# A Small Helical Binder on a Phage Tail Assembly Chaperone

The surface covered here is mostly helical and mostly greasy. On the target, a phage tail assembly chaperone protein from Nitrosomonadales, M85, Y89, W97, L142, F143, M146 and L150 offer hydrophobic and aromatic contacts, while E138, N141 and E149 add charge and polarity around them. Everything below, structures and outcomes alike, is a computational prediction; nothing has been measured in an assay.

Target sequence: MFYSPSTFGFYHPSIHGDNIPVDAVEITIDEHAALLYGQSQGKRIVADQLGRPVLADPLPPTATVMIAAALARINAAYEGAVASMTAGYPEDEVRSWTKQETEAREWLKDPATATPWIDGAVLARGIAKADLVTKIIENANLFAPMHGELTGKRQKLRDQIGALGASPTQQQLDAIRW

The starting binder has 68 residues and meets this surface with its second and third helices and its C-terminal tail. Y23, I27 and F30 reach over from helix 2; F52, H55, V56, F59 and L63 line helix 3.

Starting binder sequence: MTIEEVEKLFEKVKKTDDVKLIYELGILTFKEFKRYAKSDEENAEEIAERFFPLHVRIFKVVLQKNPV

Here is the predicted structure of the unmutated complex.
Amino acid sequence: MFYSPSTFGFYHPSIHGDNIPVDAVEITIDEHAALLYGQSQGKRIVADQLGRPVLADPLPPTATVMIAAALARINAAYEGAVASMTAGYPEDEVRSWTKQETEAREWLKDPATATPWIDGAVLARGIAKADLVTKIIENANLFAPMHGELTGKRQKLRDQIGALGASPTQQQLDAIRW
Amino acid sequence: MTIEEVEKLFEKVKKTDDVKLIYELGILTFKEFKRYAKSDEENAEEIAERFFPLHVRIFKVVLQKNPV
């Protein structure tokens, strides 16, 4: 078994023949297995000064990766907060509340307004349209301010992360939290 | 009303069937938040952190008692 430091590849004489790179160094089958095991555990295989394969610690994350992780963390916290305050309602139904509000408010201004969402809902539920419109507006009056506040908090934290620039430290990113 | 006064009233009425009153406390909670935050903009975030949990608690009770 051979390792080439220039190609970062493992080679076998019975498979690769004369195509083994000239810089390849011989390793045992047990050495090869130990290297692959270390790689499977998150280590990197690198060449030492003699061109021999050895295990090294993983590279630290780039600034781009750290920024993305920080954004993902605040987005997940935001989604959890919205889900927590709307507990008991399916996510797809909550997504429809803005549409419901728009139809209900426009219909109160002008009863000729088309309300396809509300019309389907009252038909399926067998309830009075005016009663559903009242519930929709009462729900929207409580929900909209809270959702706006949560969304604003997420946007503020996103902007604080952006203000750190292209090369923030992990400590700077960890200080910006929900 | 102060946030403490709103909270005391909510604790009294949250187990009743007076959903209209509980709903109106939710509206009042947001109005009081806006009023305090506008009067002290430097501390608006701290004011929001005091009011928001109460608003959420009231909203959850309204949703439970009067589902959309």

## 1. H55I with K60N

Both changes sit on the binder's helix 3. In the starting design, the first incumbent, H55 rests on the target's M146 and K60 lies along M85. Isoleucine removes a polar ring; asparagine trades a long charged chain for a short polar one.

Computationally, the binder carrying H55I and K60N binds comparably to the incumbent, which stays. N60 hydrogen-bonds to the backbone of S84, M85 and A87, but I55 finds no steady partner and the whole pose shifts. Perhaps the gains and losses offset each other.

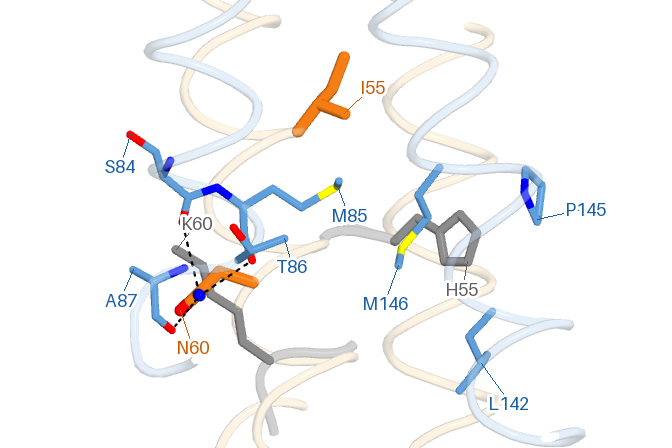
Close-up of H55I and K60N near target residues M85, L142 and M146, with the old side chains in gray, the new ones in orange and the target's residues in blue. These views use one predicted model apiece and draw its polar contacts as dashes; only those that persist from model to model count as bonds in the text.

## 2. V56L

V56, on helix 3, packs against the target's M85. Leucine keeps the position hydrophobic and adds a little bulk.

The predicted binding outcome for V56L, with the incumbent as the point of comparison, is a loss, and the incumbent stays. The model does not place L56 reliably, so the contacts leave the reason open.

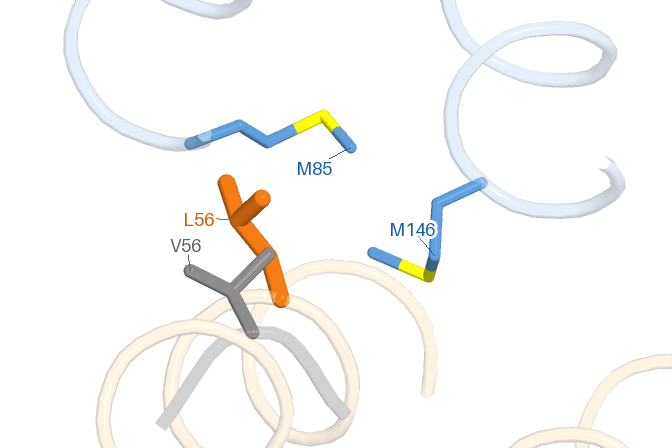
Close-up of V56L beside target residues M85 and M146.

## 3. F52L with L63Y

These changes fall near opposite ends of the helix 3 contact surface. F52 packs on the target's M146, E149 and L150; L63 packs on Y89 and W97. One change removes an aromatic ring and the other adds one.

When introduced into this binder, F52L and L63Y are predicted to impair binding to the target, so the incumbent is kept. Neither new side chain has a trustworthy position, and the pair cannot be separated. Losing the F52 ring may contribute.

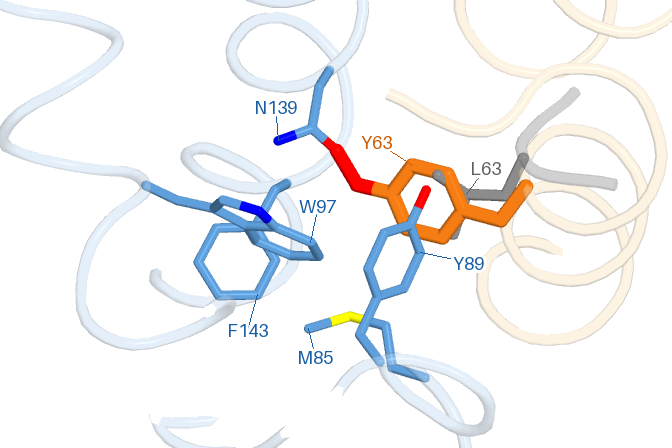
Close-up of L63Y near target residues Y89, W97 and F143.

## 4. Y23R

Y23 on helix 2 does two jobs: it packs on the target's E138 and L142, and it hydrogen-bonds to N141. Arginine is long and positively charged, with E138 nearby as a possible partner.

Should Y23R be adopted, the target is expected to be held far more weakly. The incumbent stays. R23 has no dependable placement, but a likely cost is the aromatic ring that covered L142.

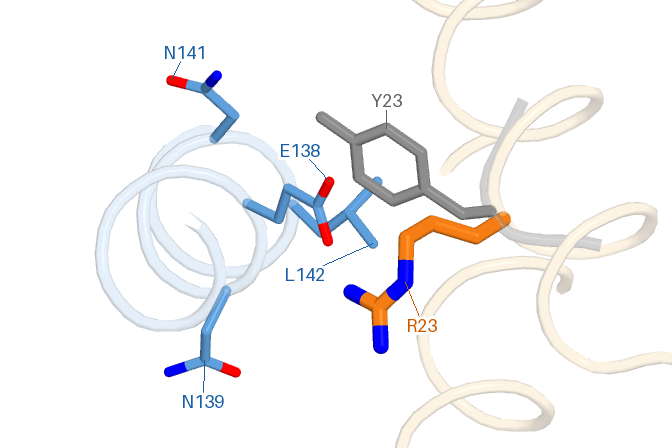
Close-up of Y23R near target residues E138, N141 and L142.

## 5. A48H with V56A

Both residues are on helix 3. A48 only grazes the target's E149, while V56 packs on M85. Histidine extends the first side chain; alanine trims the second.

If this binder is edited by A48H and V56A, it is predicted to bind the target just as strongly, and the incumbent stays. H48 now packs on E149 and hydrogen-bonds to it, while A56 makes only slight contact with M85 and M146. A new polar contact may be paying for a lost hydrophobic one.

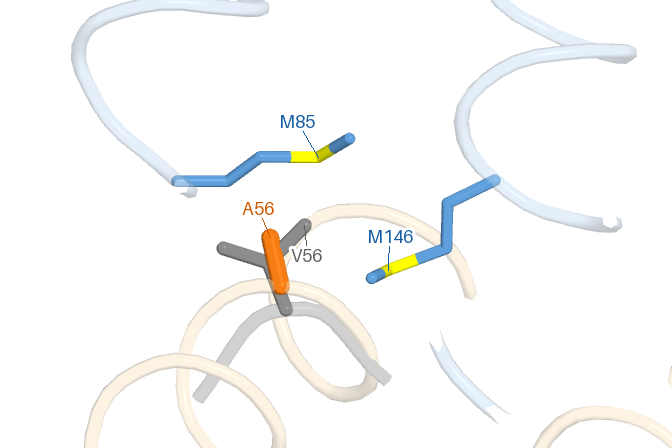
Close-up of V56A beside target residues M85 and M146.

## 6. L63T

L63, late in helix 3, packs on the target's Y89 and W97. Threonine is smaller and more polar.

In terms of binding the target, L63T presumably makes the binder on par with the incumbent, which is retained. T63 keeps Y89 but loses W97, while the binder's F33 picks up contact with E149. That added contact may compensate.

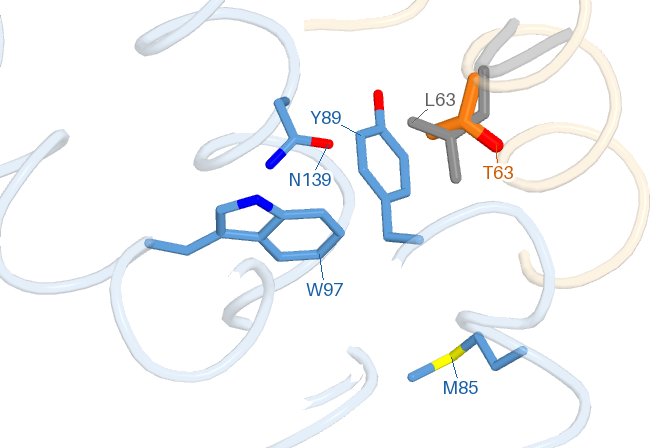
Close-up of L63T near target residues Y89 and W97.

## 7. K20F with E45I

Here two charged residues become hydrophobic. K20, on helix 2, forms a salt bridge with the target's E138; E45, on helix 3, forms one with the target's K156.

Computationally, the binder carrying K20F and E45I binds far less favorably than the incumbent, which stays. Neither new side chain is placed with confidence. Giving up both charge pairs at once is a plausible cause, though the design cannot say which change matters more.

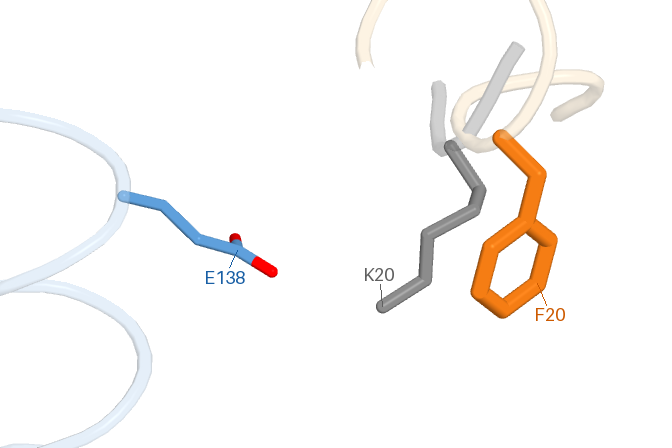
Close-up of K20F, laid onto the earlier design's pose, beside target residue E138.

## 8. P67R

P67 is in the C-terminal tail, where its backbone hydrogen-bonds to the target's K135. Arginine brings length and positive charge.

The predicted binding outcome for P67R, with the incumbent as the point of comparison, is a gain, and this design becomes the incumbent. R67 packs on Y89 and W97 and forms a salt bridge with E93, a good match of opposite charges beside aromatic rings. Elsewhere, H55 gains a hydrogen bond to the backbone of L142, while E45 loses its salt bridge with K156.

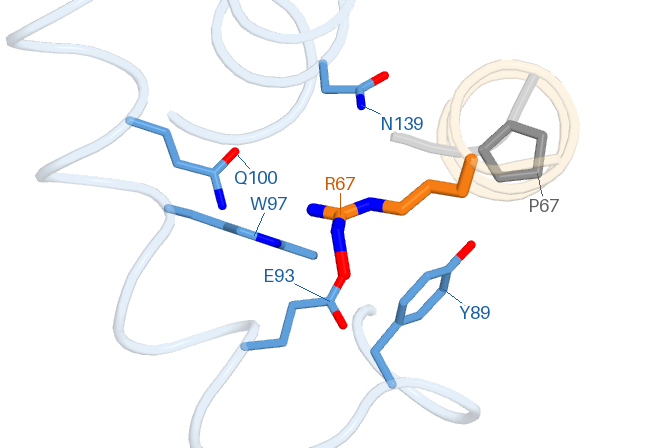
Close-up of P67R near target residues Y89, E93 and W97.

## 9. I27V

I27 on helix 2 packs on the target's L142. Valine is also hydrophobic, just one carbon smaller.

When introduced into this binder, I27V is predicted to impair binding to the target severely, and the incumbent stays. Lost reach toward L142 could contribute, but V27 has no reliable pose and so small a trim does not obviously explain so large a drop.

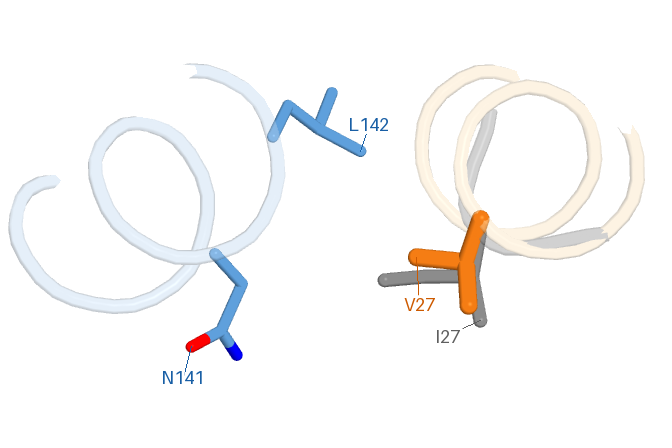
Close-up of I27V, laid onto the earlier design's pose, near target residues N141 and L142.

## 10. G26S with F59N

G26 on helix 2 lightly brushes the target's L142. F59 on helix 3 is far more involved, packing on W97, L142, F143 and M146. Serine adds a small polar group; asparagine replaces an aromatic ring with a polar side chain.

Should G26S and F59N be adopted, the target is expected to be held much more weakly, so the incumbent stays. N59 hydrogen-bonds to the backbone of L142 but loses W97 and F143. The pose shifts, and Y23 and K20 lose polar contacts too. A polar group in a hydrophobic site is the likelier problem, though G26S is not ruled out.

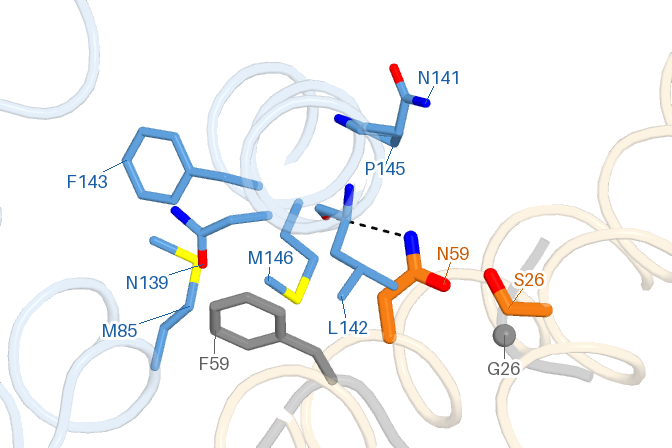
Close-up of G26S and F59N near target residues L142, F143 and M146.

## 11. H55V with R67V

H55 now packs on the target's L142 and M146 and hydrogen-bonds to the backbone of L142. R67 packs on Y89 and W97 and pairs with E93. Valine at both positions removes the polar and charged groups.

If this binder is edited by H55V and R67V, it is predicted to bind the target far less strongly; the incumbent stays. Neither valine settles into a confident position. Valine can replace neither the hydrogen bond nor the salt bridge, which may account for the drop, but the two effects are not separated.

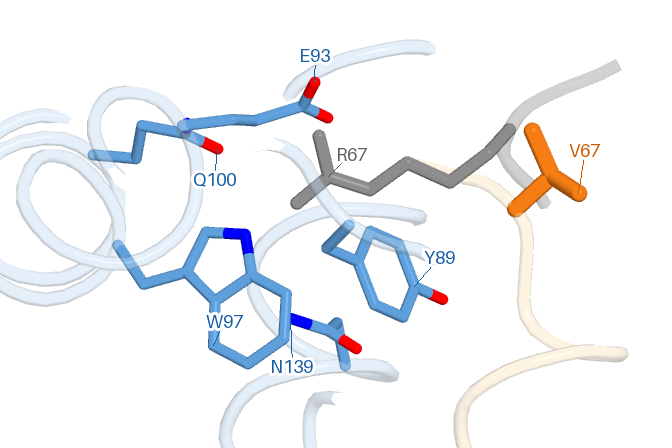
Close-up of R67V near target residues Y89, E93 and W97.

## 12. V19I with H55L

V19 on helix 2 makes only glancing contact with the target's E138. H55 is the same hydrogen-bonding residue as before, this time replaced by leucine.

In terms of binding the target, V19I and H55L presumably make the binder inferior to the incumbent, which is kept. L55 still packs on M146 but loses L142 and the hydrogen bond to its backbone, and F59 loses W97. The missing hydrogen bond is a reasonable suspect.

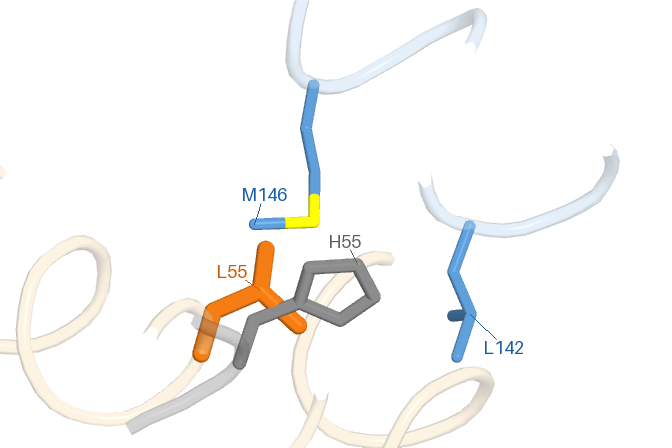
Close-up of H55L beside target residues L142 and M146.

## 13. F30W with P53A

F30 on helix 2 packs on the target's P145 and M146. P53 on helix 3 touches nothing steadily. Tryptophan enlarges the aromatic surface; alanine replaces a proline within a helix.

Computationally, the binder carrying F30W and P53A binds favorably compared with the incumbent and takes its place. W30 keeps both partners and adds E149, so its broader ring system may help. A53 still has no steady contact, though an indirect effect remains possible.

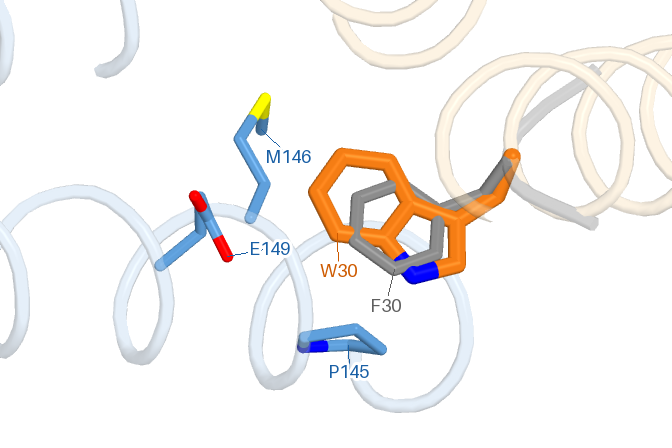
Close-up of F30W near target residues P145, M146 and E149.

## 14. A37K with V56Y

A37 on helix 2 has no steady target contact. V56 on helix 3 packs on the target's M85 and M146. Lysine adds a long positive chain, and tyrosine adds a ring with a hydroxyl.

The predicted binding outcome for A37K and V56Y, with the incumbent as the point of comparison, is a gain, and this design becomes the incumbent. K37 forms a salt bridge with E149, while Y56 keeps both methionines and adds packing and a hydrogen bond with S84. Both changes fit their surroundings, but their shares of the gain are unknown.

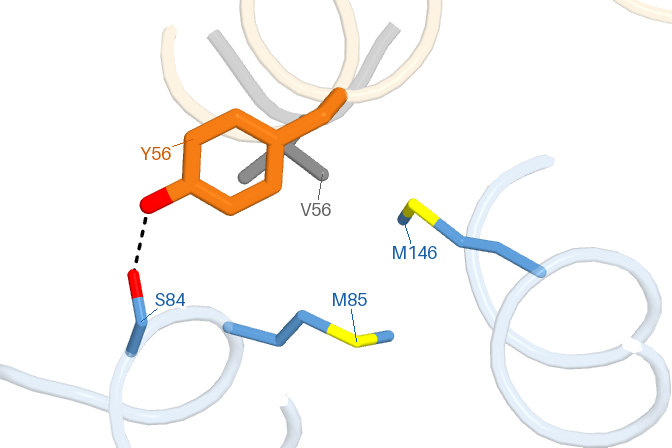
Close-up of V56Y near target residues S84, M85 and M146.

## 15. Q64E

Q64, near the end of helix 3, has no steady contact with the target. Glutamate is similar in size but negatively charged.

When introduced into this binder, Q64E is predicted to have no real effect on binding to the target, and the incumbent stays. E64 finds no steady partner either, which fits the flat result.

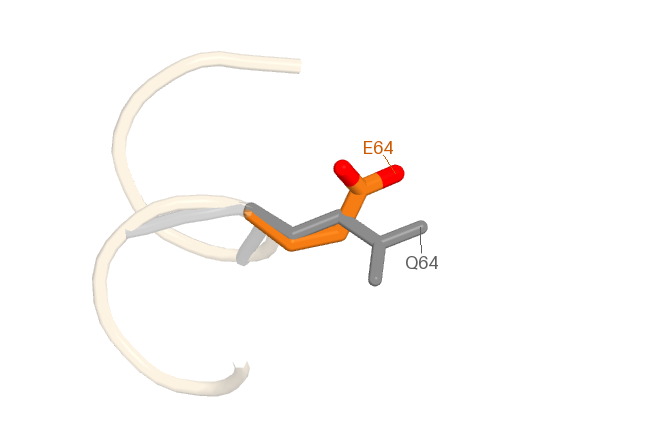
Close-up of Q64E, with no target residue near enough to be drawn.

## 16. F33Y with F59I

F33 on helix 2 packs on the target's E149. F59 on helix 3 packs on M85, L142, F143 and M146. Tyrosine adds a hydroxyl to one ring; isoleucine removes the other ring but stays hydrophobic.

Should F33Y and F59I be adopted, the target is expected to be held more weakly, so the incumbent stays. Y33 gains a hydrogen bond to E149, but I59 loses F143, K37 loses its salt bridge and H55 its hydrogen bond. Losing the aromatic ring at 59 may be part of the cost.

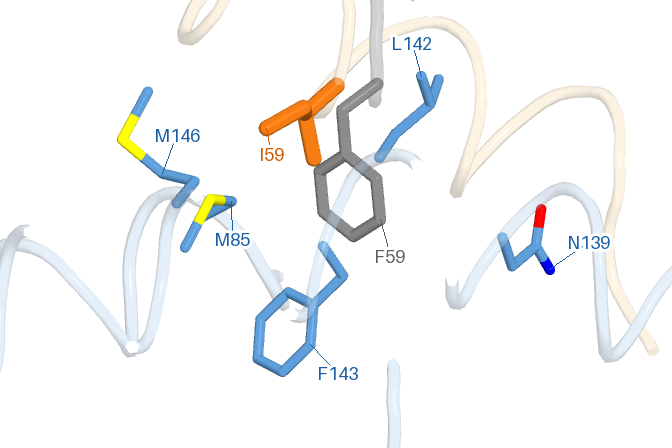
Close-up of F59I near target residues M85, L142, F143 and M146.

## 17. K20E with D40K

By now K20 on helix 2 only skims the target's E138, and D40, in a loop, touches nothing steadily. Both changes reverse a charge.

If this binder is edited by K20E and D40K, it is predicted to bind the target about as strongly, and the incumbent stays. E20 sits near the like-charged E138, and K40 finds no partner. With so little contact at either position beforehand, there was perhaps little to lose.

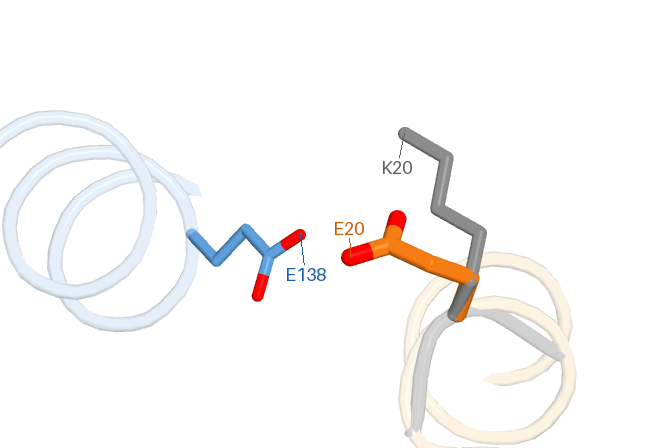
Close-up of K20E beside target residue E138.

## The design that stands

The overall best is the design carrying P67R, F30W, P53A, A37K and V56Y, predicted to bind far better than the start.

Final binder sequence: MTIEEVEKLFEKVKKTDDVKLIYELGILTWKEFKRYKKSDEENAEEIAERFFALHYRIFKVVLQKNRV

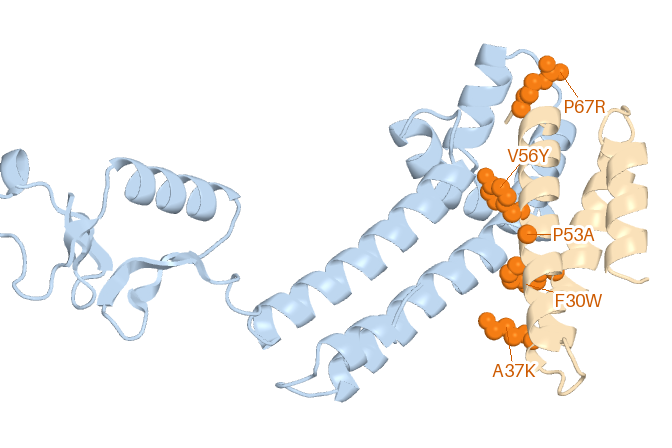
The whole final complex, with the target in pale blue, the binder in pale orange and the side chains that differ from the start as orange spheres.

## What this target wants from a binder

The predictions favor a hydrophobic, largely aromatic core. Position 59 wants phenylalanine against M85, L142, F143 and M146: both replacements tried there rank lower, though each came with a second change. Position 23 wants tyrosine, which combines packing on L142 with a hydrogen bond to N141. Position 27 wants isoleucine, since even valine is costly. Tryptophan suits position 30 beside P145 and M146, and F52 looks worth keeping, although its replacement was never tested alone.

Polar groups help where they have partners. Tyrosine at 56 reaches S84 while covering M85 and M146; leucine there ranks lower, and alanine, tested with A48H, about even. Histidine at 55 is favored once it hydrogen-bonds to the backbone of L142. Lysine at 37 suits E149, and K60 hydrogen-bonds to the backbone of S84, M85 and A87 in the final model. Arginine at 67 is favored too, but its salt bridge with E93 is absent from the final model's contacts, so that explanation is tentative.

Position 63 tolerates threonine, and position 64 tolerates a change of charge. Position 20 is less clear: glutamate is tolerated late, while phenylalanine appears only in a pair that fares badly. What the predictions advise against is putting polar or charged side chains into the core, shrinking its well-packed residues, or giving up hydrogen bonds and salt bridges without replacing them.